# Fitting an antibody to ferrous iron transport protein A

The surface this antibody covers on ferrous iron transport protein A, from an Elusimicrobiota bacterium, consists mostly of strands, with adjoining loops and helices.

Target: MEITLSKAKNAKLKVIKINGGRNMIAKLYSMGIYEGVDIEKLVSYSKGPVVIKVLNSQIAIGHNMAEKIVVKEMN

Starting antibody Fv: VH: EVQLVESGGGLVQPGGSLRLSCAASGFSSSNSTFHWVRQAPGKGLEWVASIYLGSGSTSYADSVKGRFTISADTSKNTAYLQMNSLRAEDTAVYYCARSTKLKIPDEDDDVTAFYWGQGTLVTVSS VL: DIQMTQSPSSLSASVGDRVTITCRASQSIGNYLAWYQQKPGKAPKLLIYSASYLESGVPSRFSGSRSGTDFTLTISSLQPEDFATYYCQQFIDDLIWTFGQGTKVEIK

Backbone model:
């Protein structure tokens, strides 16, 4: 059930774990991305960036960061 | 879910007017661009007009300049295409599209997300 | 203005064939080029973003590449569901878009 954000389907997702260093975790937190938050994956390009919705805003996540964010599909 | 729903298409006589709407949902629209793209029967895709919501900047294809006006109401998350002085060659399916250009954190690159509606048919005929 | 010259206008191919479609930009557009697939009565479907990135759910038999101002869409092994019309589109200035004239891929 757990999968990286880069490989997840375009769906409503819950962030389970962030497998990055302290600086990456802080950057993601400043954008509203942290363990337990609900997000929606809107657009995904293979081996490229991901576009997600957090609250009512679109945010881009680079491929390398998306590989380090573990999510699961919400029902 | 991001959705674009076009409406306002129909049958109109040459010289007439018609107003198309594109209702968007799913996210805030302030940093997005709306586009109208048309396709005449049996023909290719033709870009018509765009409006960037951040500045209100607009652009038009030469084939429609002076006759068509693109506008937006950000409070309704809706774009419009006012079509005046319609001609037979304006007969087409009109698609609304939306794009959002986003900065990728810690990178020099950007990414553009594209969204498309299903189209609305405009027929200009005597 | 930027012109997008797409070729061929149509082609006939058999299932399993390798298909190549090209687009040439009249000036530099970097990687700001998208490829779309369109079937009759449907809106265009994005296949490839920024010359070479596949949209989610697009089969890996599709690929895109760039050499200068020349862009190529390749289908490595044509399938029955790939018979459609394909368009390139530049978006370097997101206020002005240009589409190629399209390539209709037909079953031989």
């Amino acid at each position: 059930m757990e999968i990286t954000l880069s490989k997840a389907k375009n769906a409503k997702l819950k962030v389970i774990k962030i497998n990055g260093g302290r600086n990456m975790i802080a950057k993601l937190y400043s954008m509203g991305i942290y363990e337990g938050v609900d997000i929606e994956k809107l657009v995904s390009y293979s081996k490229g960036p991901v576009v997600i919705k957090v609250l009512n805003s679109q945010i881009a996540i680079g491929h390398n960061m998306a590989e380090k964010i573990v999510v699961k599909e919400m029902n | 879910e991001v959705q674009l729903v076009e409406s306002g298409g129909g049958l109109v006589q040459p010289g007439g007017s018609l107003r198309l709407s594109c209702a968007a949902s799913g996210f805030s629209s302030s940093n997005s661009t709306f586009h109208w793209v048309r396709q005449a029967p049996g023909k290719g895709l033709e870009w018509v007009a765009s409006i960037y919501l951040g500045s209100g900047s607009t652009s038009y294809a030469d084939s429609v300049k002076g006759r068509f006006t693109i506008s937006a109401d950000t409070s309704k998350n809706t774009a419009y295409l006012q079509m005046n002085s319609l001609r037979a060659e304006d007969t087409a399916v009109y698609y609304c599209a939306r794009s959002t250009k986003l900065k990728i954190p810690d990178e020099d690159d950007d990414v553009t997300a594209f969204y498309w509606g299903q189209g609305t048919l405009v027929t200009v005929s005597s | 203005d930027i012109q997008m010259t797409q070729s061929p206008s149509s082609l006939s191919a058999s299932v399993g064939d390798r298909v190549t479609i090209t687009c040439r930009a009249s000036q530099s557009i970097g990687n700001y080029l998208a490829w779309y697939q369109q079937k009759p009565g449907k809106a265009p479907k994005l296949l490839i973003y920024s010359a070479s990135y596949l949209e989610s759910g697009v089969p890996s038999r599709f690929s895109g590449s760039r050499s200068g101002t020349d862009f190529t869409l390749t289908i490595s092994s044509l399938q029955p569901e790939d018979f459609a019309t394909y368009y390139c589109q530049q978006f370097i200035d997101d206020l002005i878009w240009t589409f190629g004239q399209g390539t209709k891929v037909e079953i031989k």

VH and VL denote the binder's heavy and light variable domains, each numbered sequentially. Every structure and outcome here is computed, and none is measured. Each step is compared with the parent, the best design so far, and only improvements carry forward.

Step 1. VH I104W, VL Y49F and VL L54Q replace residues touching target P49, Y45 and the S46 backbone, respectively. Does this variant bind more tightly or more loosely? Result: far more loosely, the prediction says. No reliable pose emerges, so contacts cannot explain why.

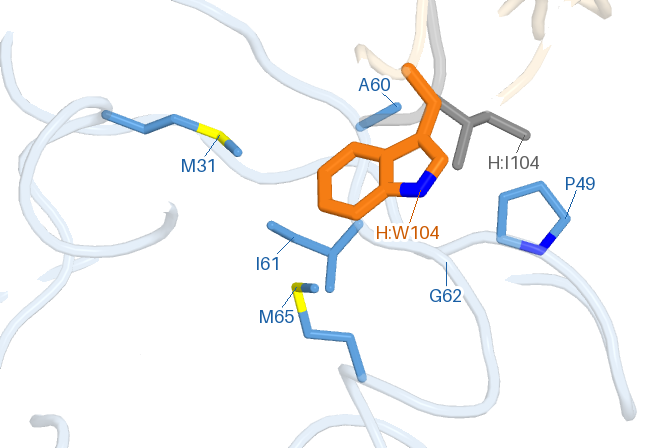
VH I104W near target P49 and I61, with the old side chain gray, the new one orange and target residues blue. Only one of the repeated predictions is pictured each time, with dashes for its possible hydrogen bonds; the text follows the consensus of the predictions, so the two can differ.

Step 2. VH Y115S removes a ring that touches target V43 and hydrogen-bonds to target Q58, while VL Y49K removes one against target Y45. Does affinity go up or down? Result: predicted affinity goes sharply down. The pose is uncertain, but losing two aromatic surfaces plausibly costs packing.

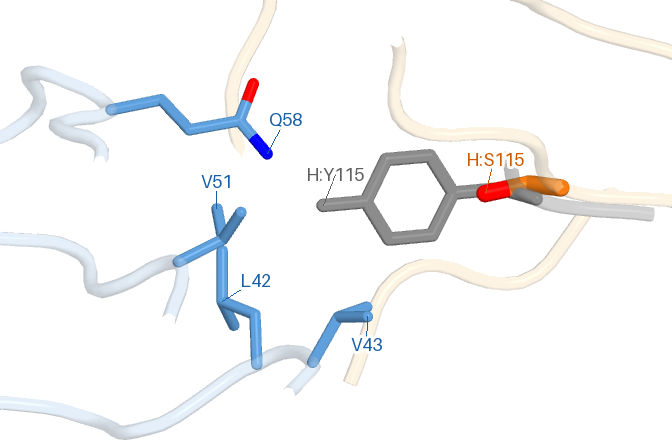
VH Y115S beside target V43 and Q58.

Step 3. VH F27Y adds a hydroxyl to a ring against target Q58, and VL Y49R puts a charge beside target Y45. Would this disrupt binding? Result: yes, severely, in the model. Without a dependable pose, the cause stays open.

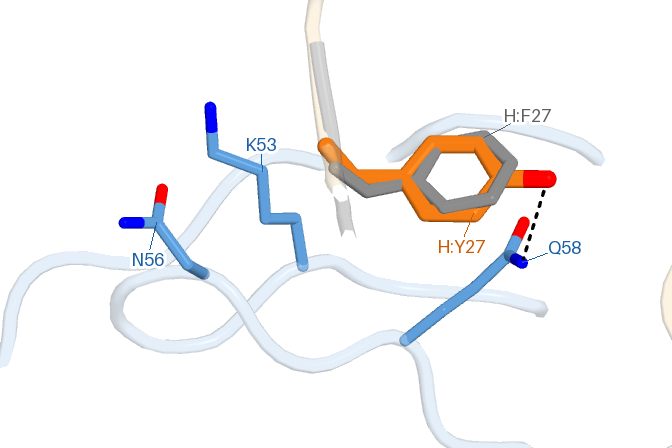
VH F27Y with target K53, N56 and Q58.

Step 4. VH V111W enlarges a residue nestled against target Y45, P49 and V51; VL E55D shortens one grazing target V43 through Y45. Does the binder hold on as well? Result: no, its predicted hold is much weaker. The tryptophan trades target V51 for G48, while VH T100 loses target Q58, suggesting that bulk displaces the loop.

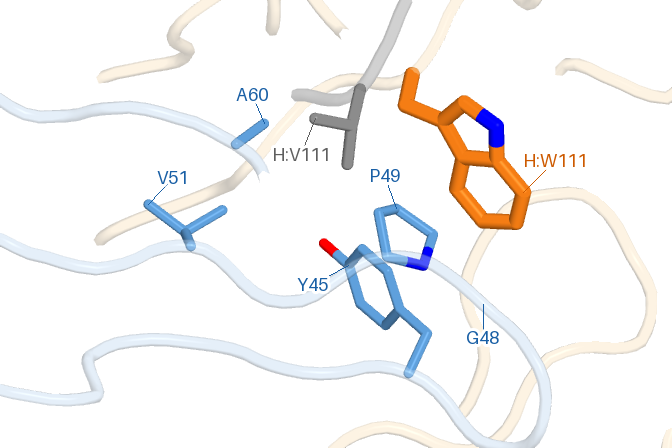
VH V111W among target Y45, G48, P49 and V51.

Step 5. VH S28I changes a residue whose backbone bonds to target N56, and VL Y53H replaces a ring against target Y45, K47 and G48. How does this look for binding? Result: poor; computed binding deteriorates. The isoleucine finds no lasting contact, and the histidine exchanges packing for a hydrogen bond to the target S46 backbone, apparently too little compensation.

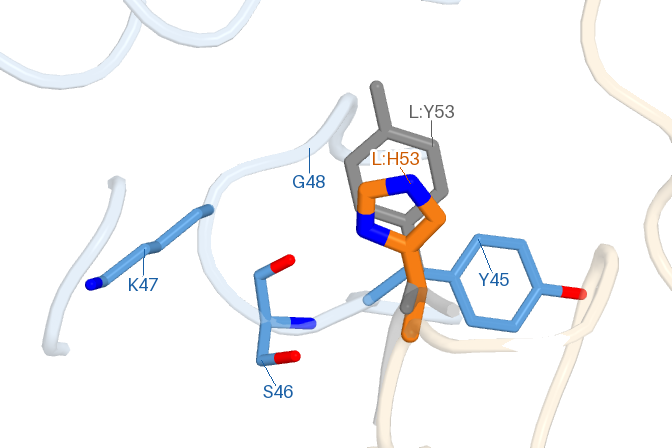
VL Y53H alongside target Y45 through G48.

Step 6. VH P105K replaces a proline against target M31, and VL E55K reverses a charge skimming target V43 through Y45. Is binding tighter or looser? Result: much looser, as modelled. VH K105 keeps target M31 and gains a backbone bond to target A60, while VL K55 meets target Y45. However, bonds to target N56 and Q58 disappear, perhaps outweighing those gains.

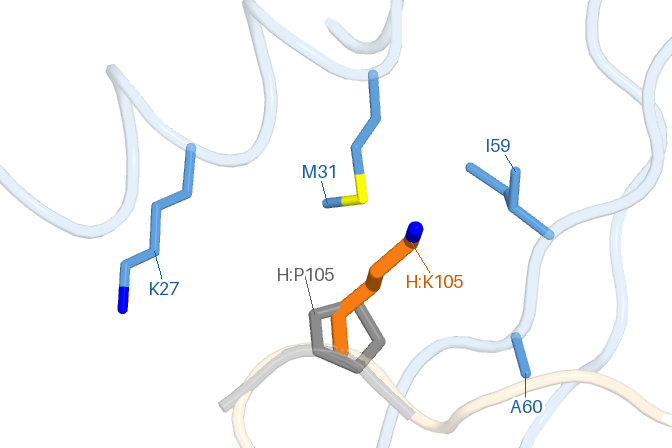
VH P105K near target K27, M31 and A60.

Step 7. VH L102Q makes a residue covering target V51, Q58 and A60 polar, and VH P105M replaces the proline against target M31. Which way does affinity move? Result: steeply down, by prediction. The methionine reaches target L28, M31 and M65, but the glutamine contacts only target Q58. Uncovering the nonpolar strand surface may be the larger effect.

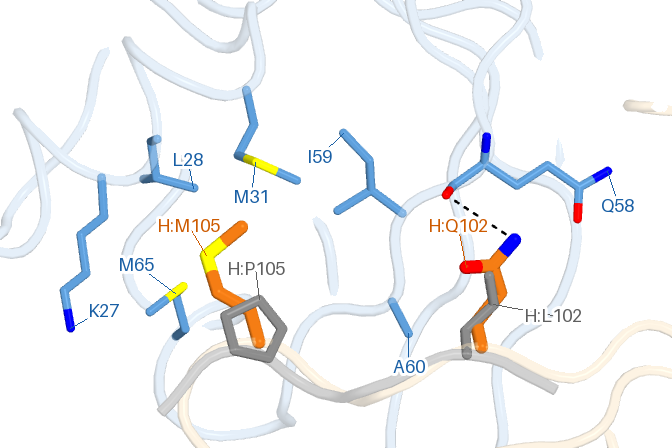
VH P105M and L102Q with target M31, Q58 and M65.

Step 8. VH K103M changes a residue brushing target A60, and VH V111I adds a carbon against target Y45, P49 and V51. Is binding disrupted? Result: yes, predicted binding suffers greatly. No trustworthy pose is available to explain it.

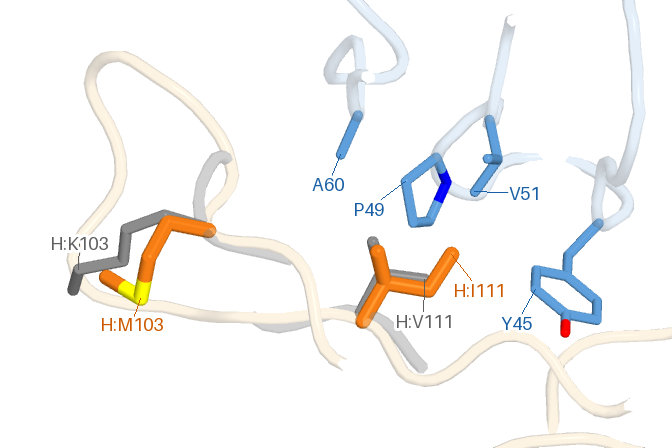
VH V111I and K103M near target Y45, P49 and A60.

Step 9. VH P105I replaces the proline on target M31, alongside VL E55K at the fringe of target V43 through Y45. Is the hold as good as before? Result: yes, and predicted to be better, making this the parent. The isoleucine touches target K27, M31, I59 and M65 and forms a backbone bond with target A60; VL K55 rests on target Y45. Unlike proline, isoleucine has a backbone NH to donate. Step 6 makes that bond too and differs only by lysine here, so nonpolar packing probably separates the two.

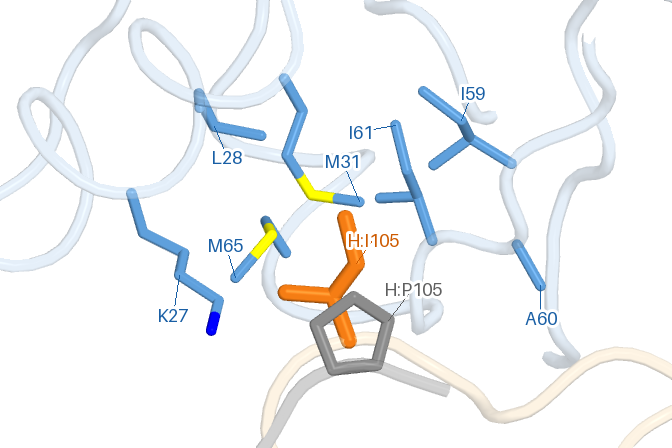
VH P105I among target K27, M31, I59 and M65.

Step 10. VH I105D puts a charge into that patch around target M31, and VL S56Y enlarges a serine hydrogen-bonded to target S44. How does binding fare? Result: it declines in the model. The tyrosine reaches target A8 and K9, while the aspartate keeps the target A60 bond but loses packing on target M31 and I59. New polar contacts may not repay the cost of stripping water from a carboxylate.

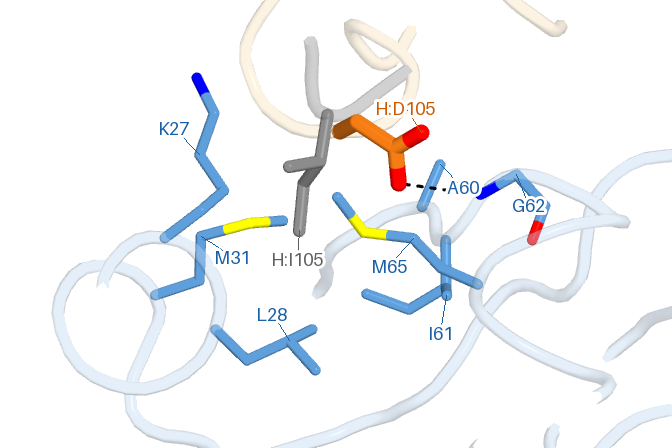
VH I105D near target K27, M31, G62 and M65.

Step 11. VH V111R and VL Y49W enlarge residues lying against target Y45, and VH F114W enlarges one just grazing it. Does the grip tighten or loosen? Result: the computed grip loosens drastically. Crowding is plausible, although the pose is unresolved.

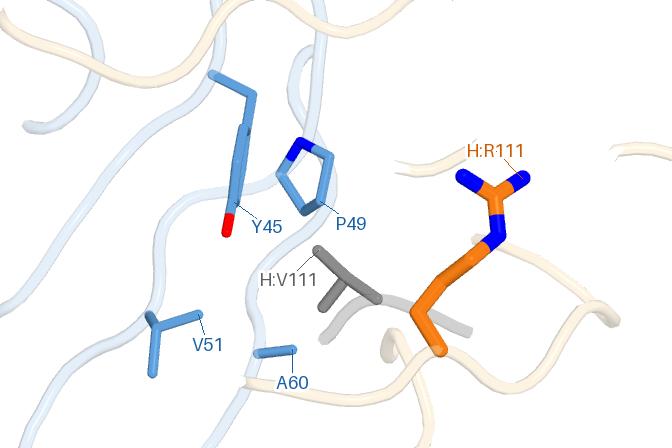
VH V111R beside target Y45, P49 and V51.

Step 12. VH S28T changes a serine now only brushing target N56, and VH K101R changes a lysine without stable target contact. Does affinity rise or fall? Result: predicted affinity rises, and this becomes the parent. The threonine bonds to target N56 through both backbone and side chain, which may explain the gain. The arginine makes no lasting contact but could help indirectly.

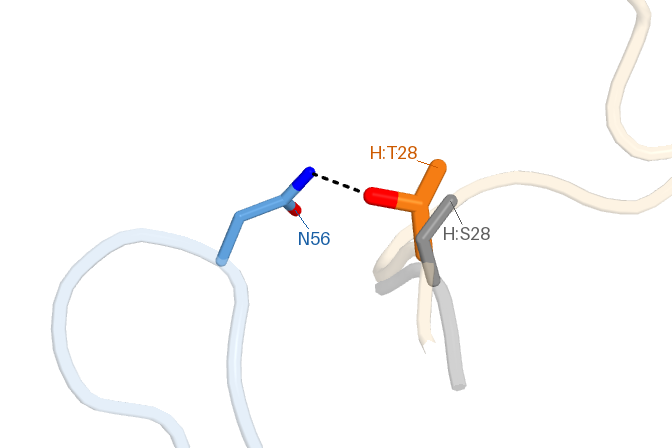
VH S28T beside target N56.

Step 13. VH G26F and T112V alter residues whose backbones bond to target K53 and Y45, respectively; VH L102F enlarges the leucine over target V51, Q58 and A60. Would binding suffer? Result: yes, heavily, by prediction. VH F102 and V112 keep their contacts, but VH F26 swaps its bond for packing, and nearby VH V2, F27 and T28 lose interactions. Glycine's flexibility may matter here.

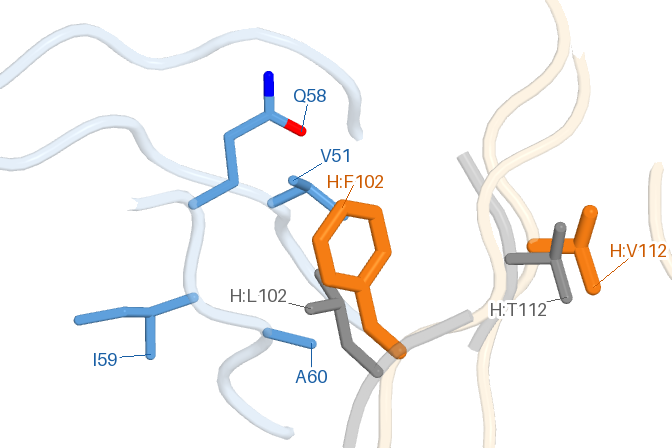
VH L102F and T112V with target V51, Q58 and A60.

Step 14. VH F27I replaces a ring on target Q58, VH V111I extends a residue on target Y45 and P49, and VL Y49V shrinks another on target Y45. Does the binder still hold as well? Result: yes, its modelled hold improves, giving a new parent. All three keep their partners, and VL Y53 gains packing on target Y45 and P49. Branched aliphatic groups may fit better together, though no single change earns the credit: VH V111I also appears in the unfavorable step 8.

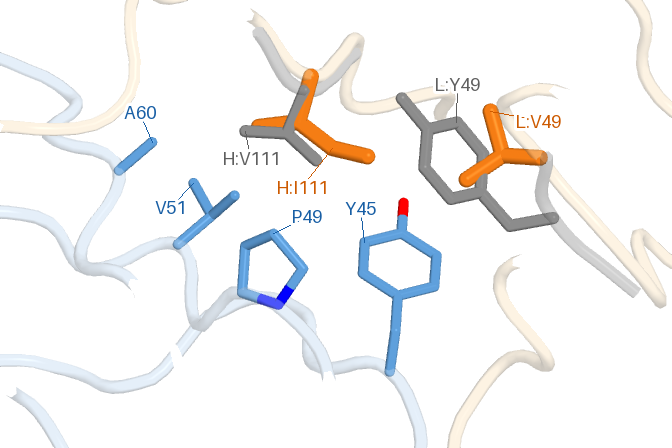
VH V111I and VL Y49V around target Y45 and P49.

Step 15. VH L102F and A113P replace residues touching target V51, while VH D106E lengthens one skirting target K27 and M65. What is the outlook for binding? Result: unfavorable; predicted binding weakens. The phenylalanine keeps the leucine's contacts, the proline shifts to target V43, and the glutamate meets target K27. VH T100 loses target Q58, possibly because the loop changes shape.

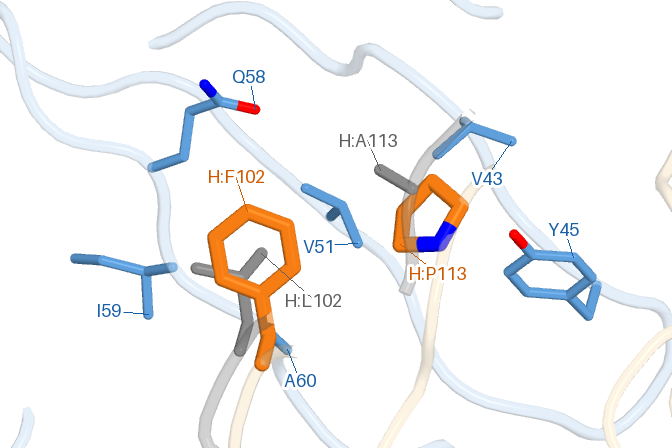
VH L102F and A113P near target V43, V51 and Q58.

Step 16. VH G26A replaces the glycine bonded to target K53, and VH I111D puts a charge against target Y45 and P49. Is the complex tighter or looser? Result: far looser, as computed. The alanine loses the bond, and although the aspartate hydrogen-bonds to target Y45, VL K55 loses contact with that ring. Both the missing bond and a partly buried charge could contribute.

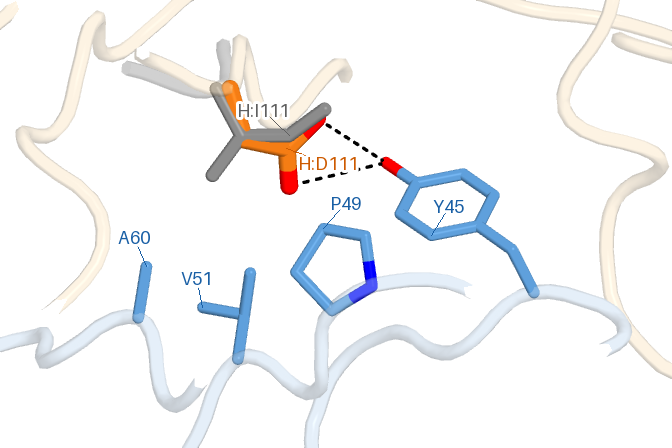
VH I111D beside target Y45, P49 and V51.

The best design comes from step 14 and is predicted to bind far better than the start, with a confidently modelled interface. It carries VH F27I, S28T, K101R, P105I and V111I, plus VL Y49V and E55K.

Final design: VH: EVQLVESGGGLVQPGGSLRLSCAASGITSSNSTFHWVRQAPGKGLEWVASIYLGSGSTSYADSVKGRFTISADTSKNTAYLQMNSLRAEDTAVYYCARSTRLKIIDEDDDITAFYWGQGTLVTVSS VL: DIQMTQSPSSLSASVGDRVTITCRASQSIGNYLAWYQQKPGKAPKLLIVSASYLKSGVPSRFSGSRSGTDFTLTISSLQPEDFATYYCQQFIDDLIWTFGQGTKVEIK

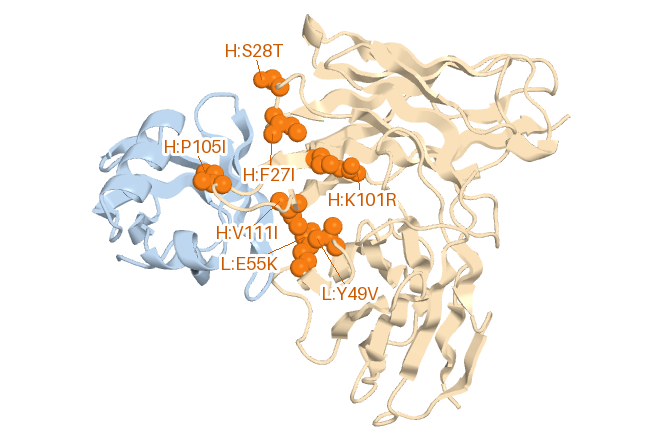
The final complex, with the target pale blue, the binder pale orange and changed side chains as orange spheres.

What does this target want? Because changes come in groups, most preferences are inferences. The predictions most clearly favor isoleucine over lysine at VH 105, covering the patch around target M31, I59 and M65 while its backbone pairs with target A60. They also favor VH L102 over target V51, and moderately sized nonpolar residues at VH 111 and VL 49 around target Y45, supported by the VL Y53 ring.

Hydrogen bonds frame this packing: VH G26 to target K53, VL L54 and S56 to the target S46 and S44 backbones, and VH T100 and Y115 to target Q58. Every variant seen to lose the VH T100 bond has weaker predicted binding. The predictions favor keeping these anchors while avoiding charge at VH 105 and 111, tryptophan beside target Y45, and replacements for VH G26 or L102.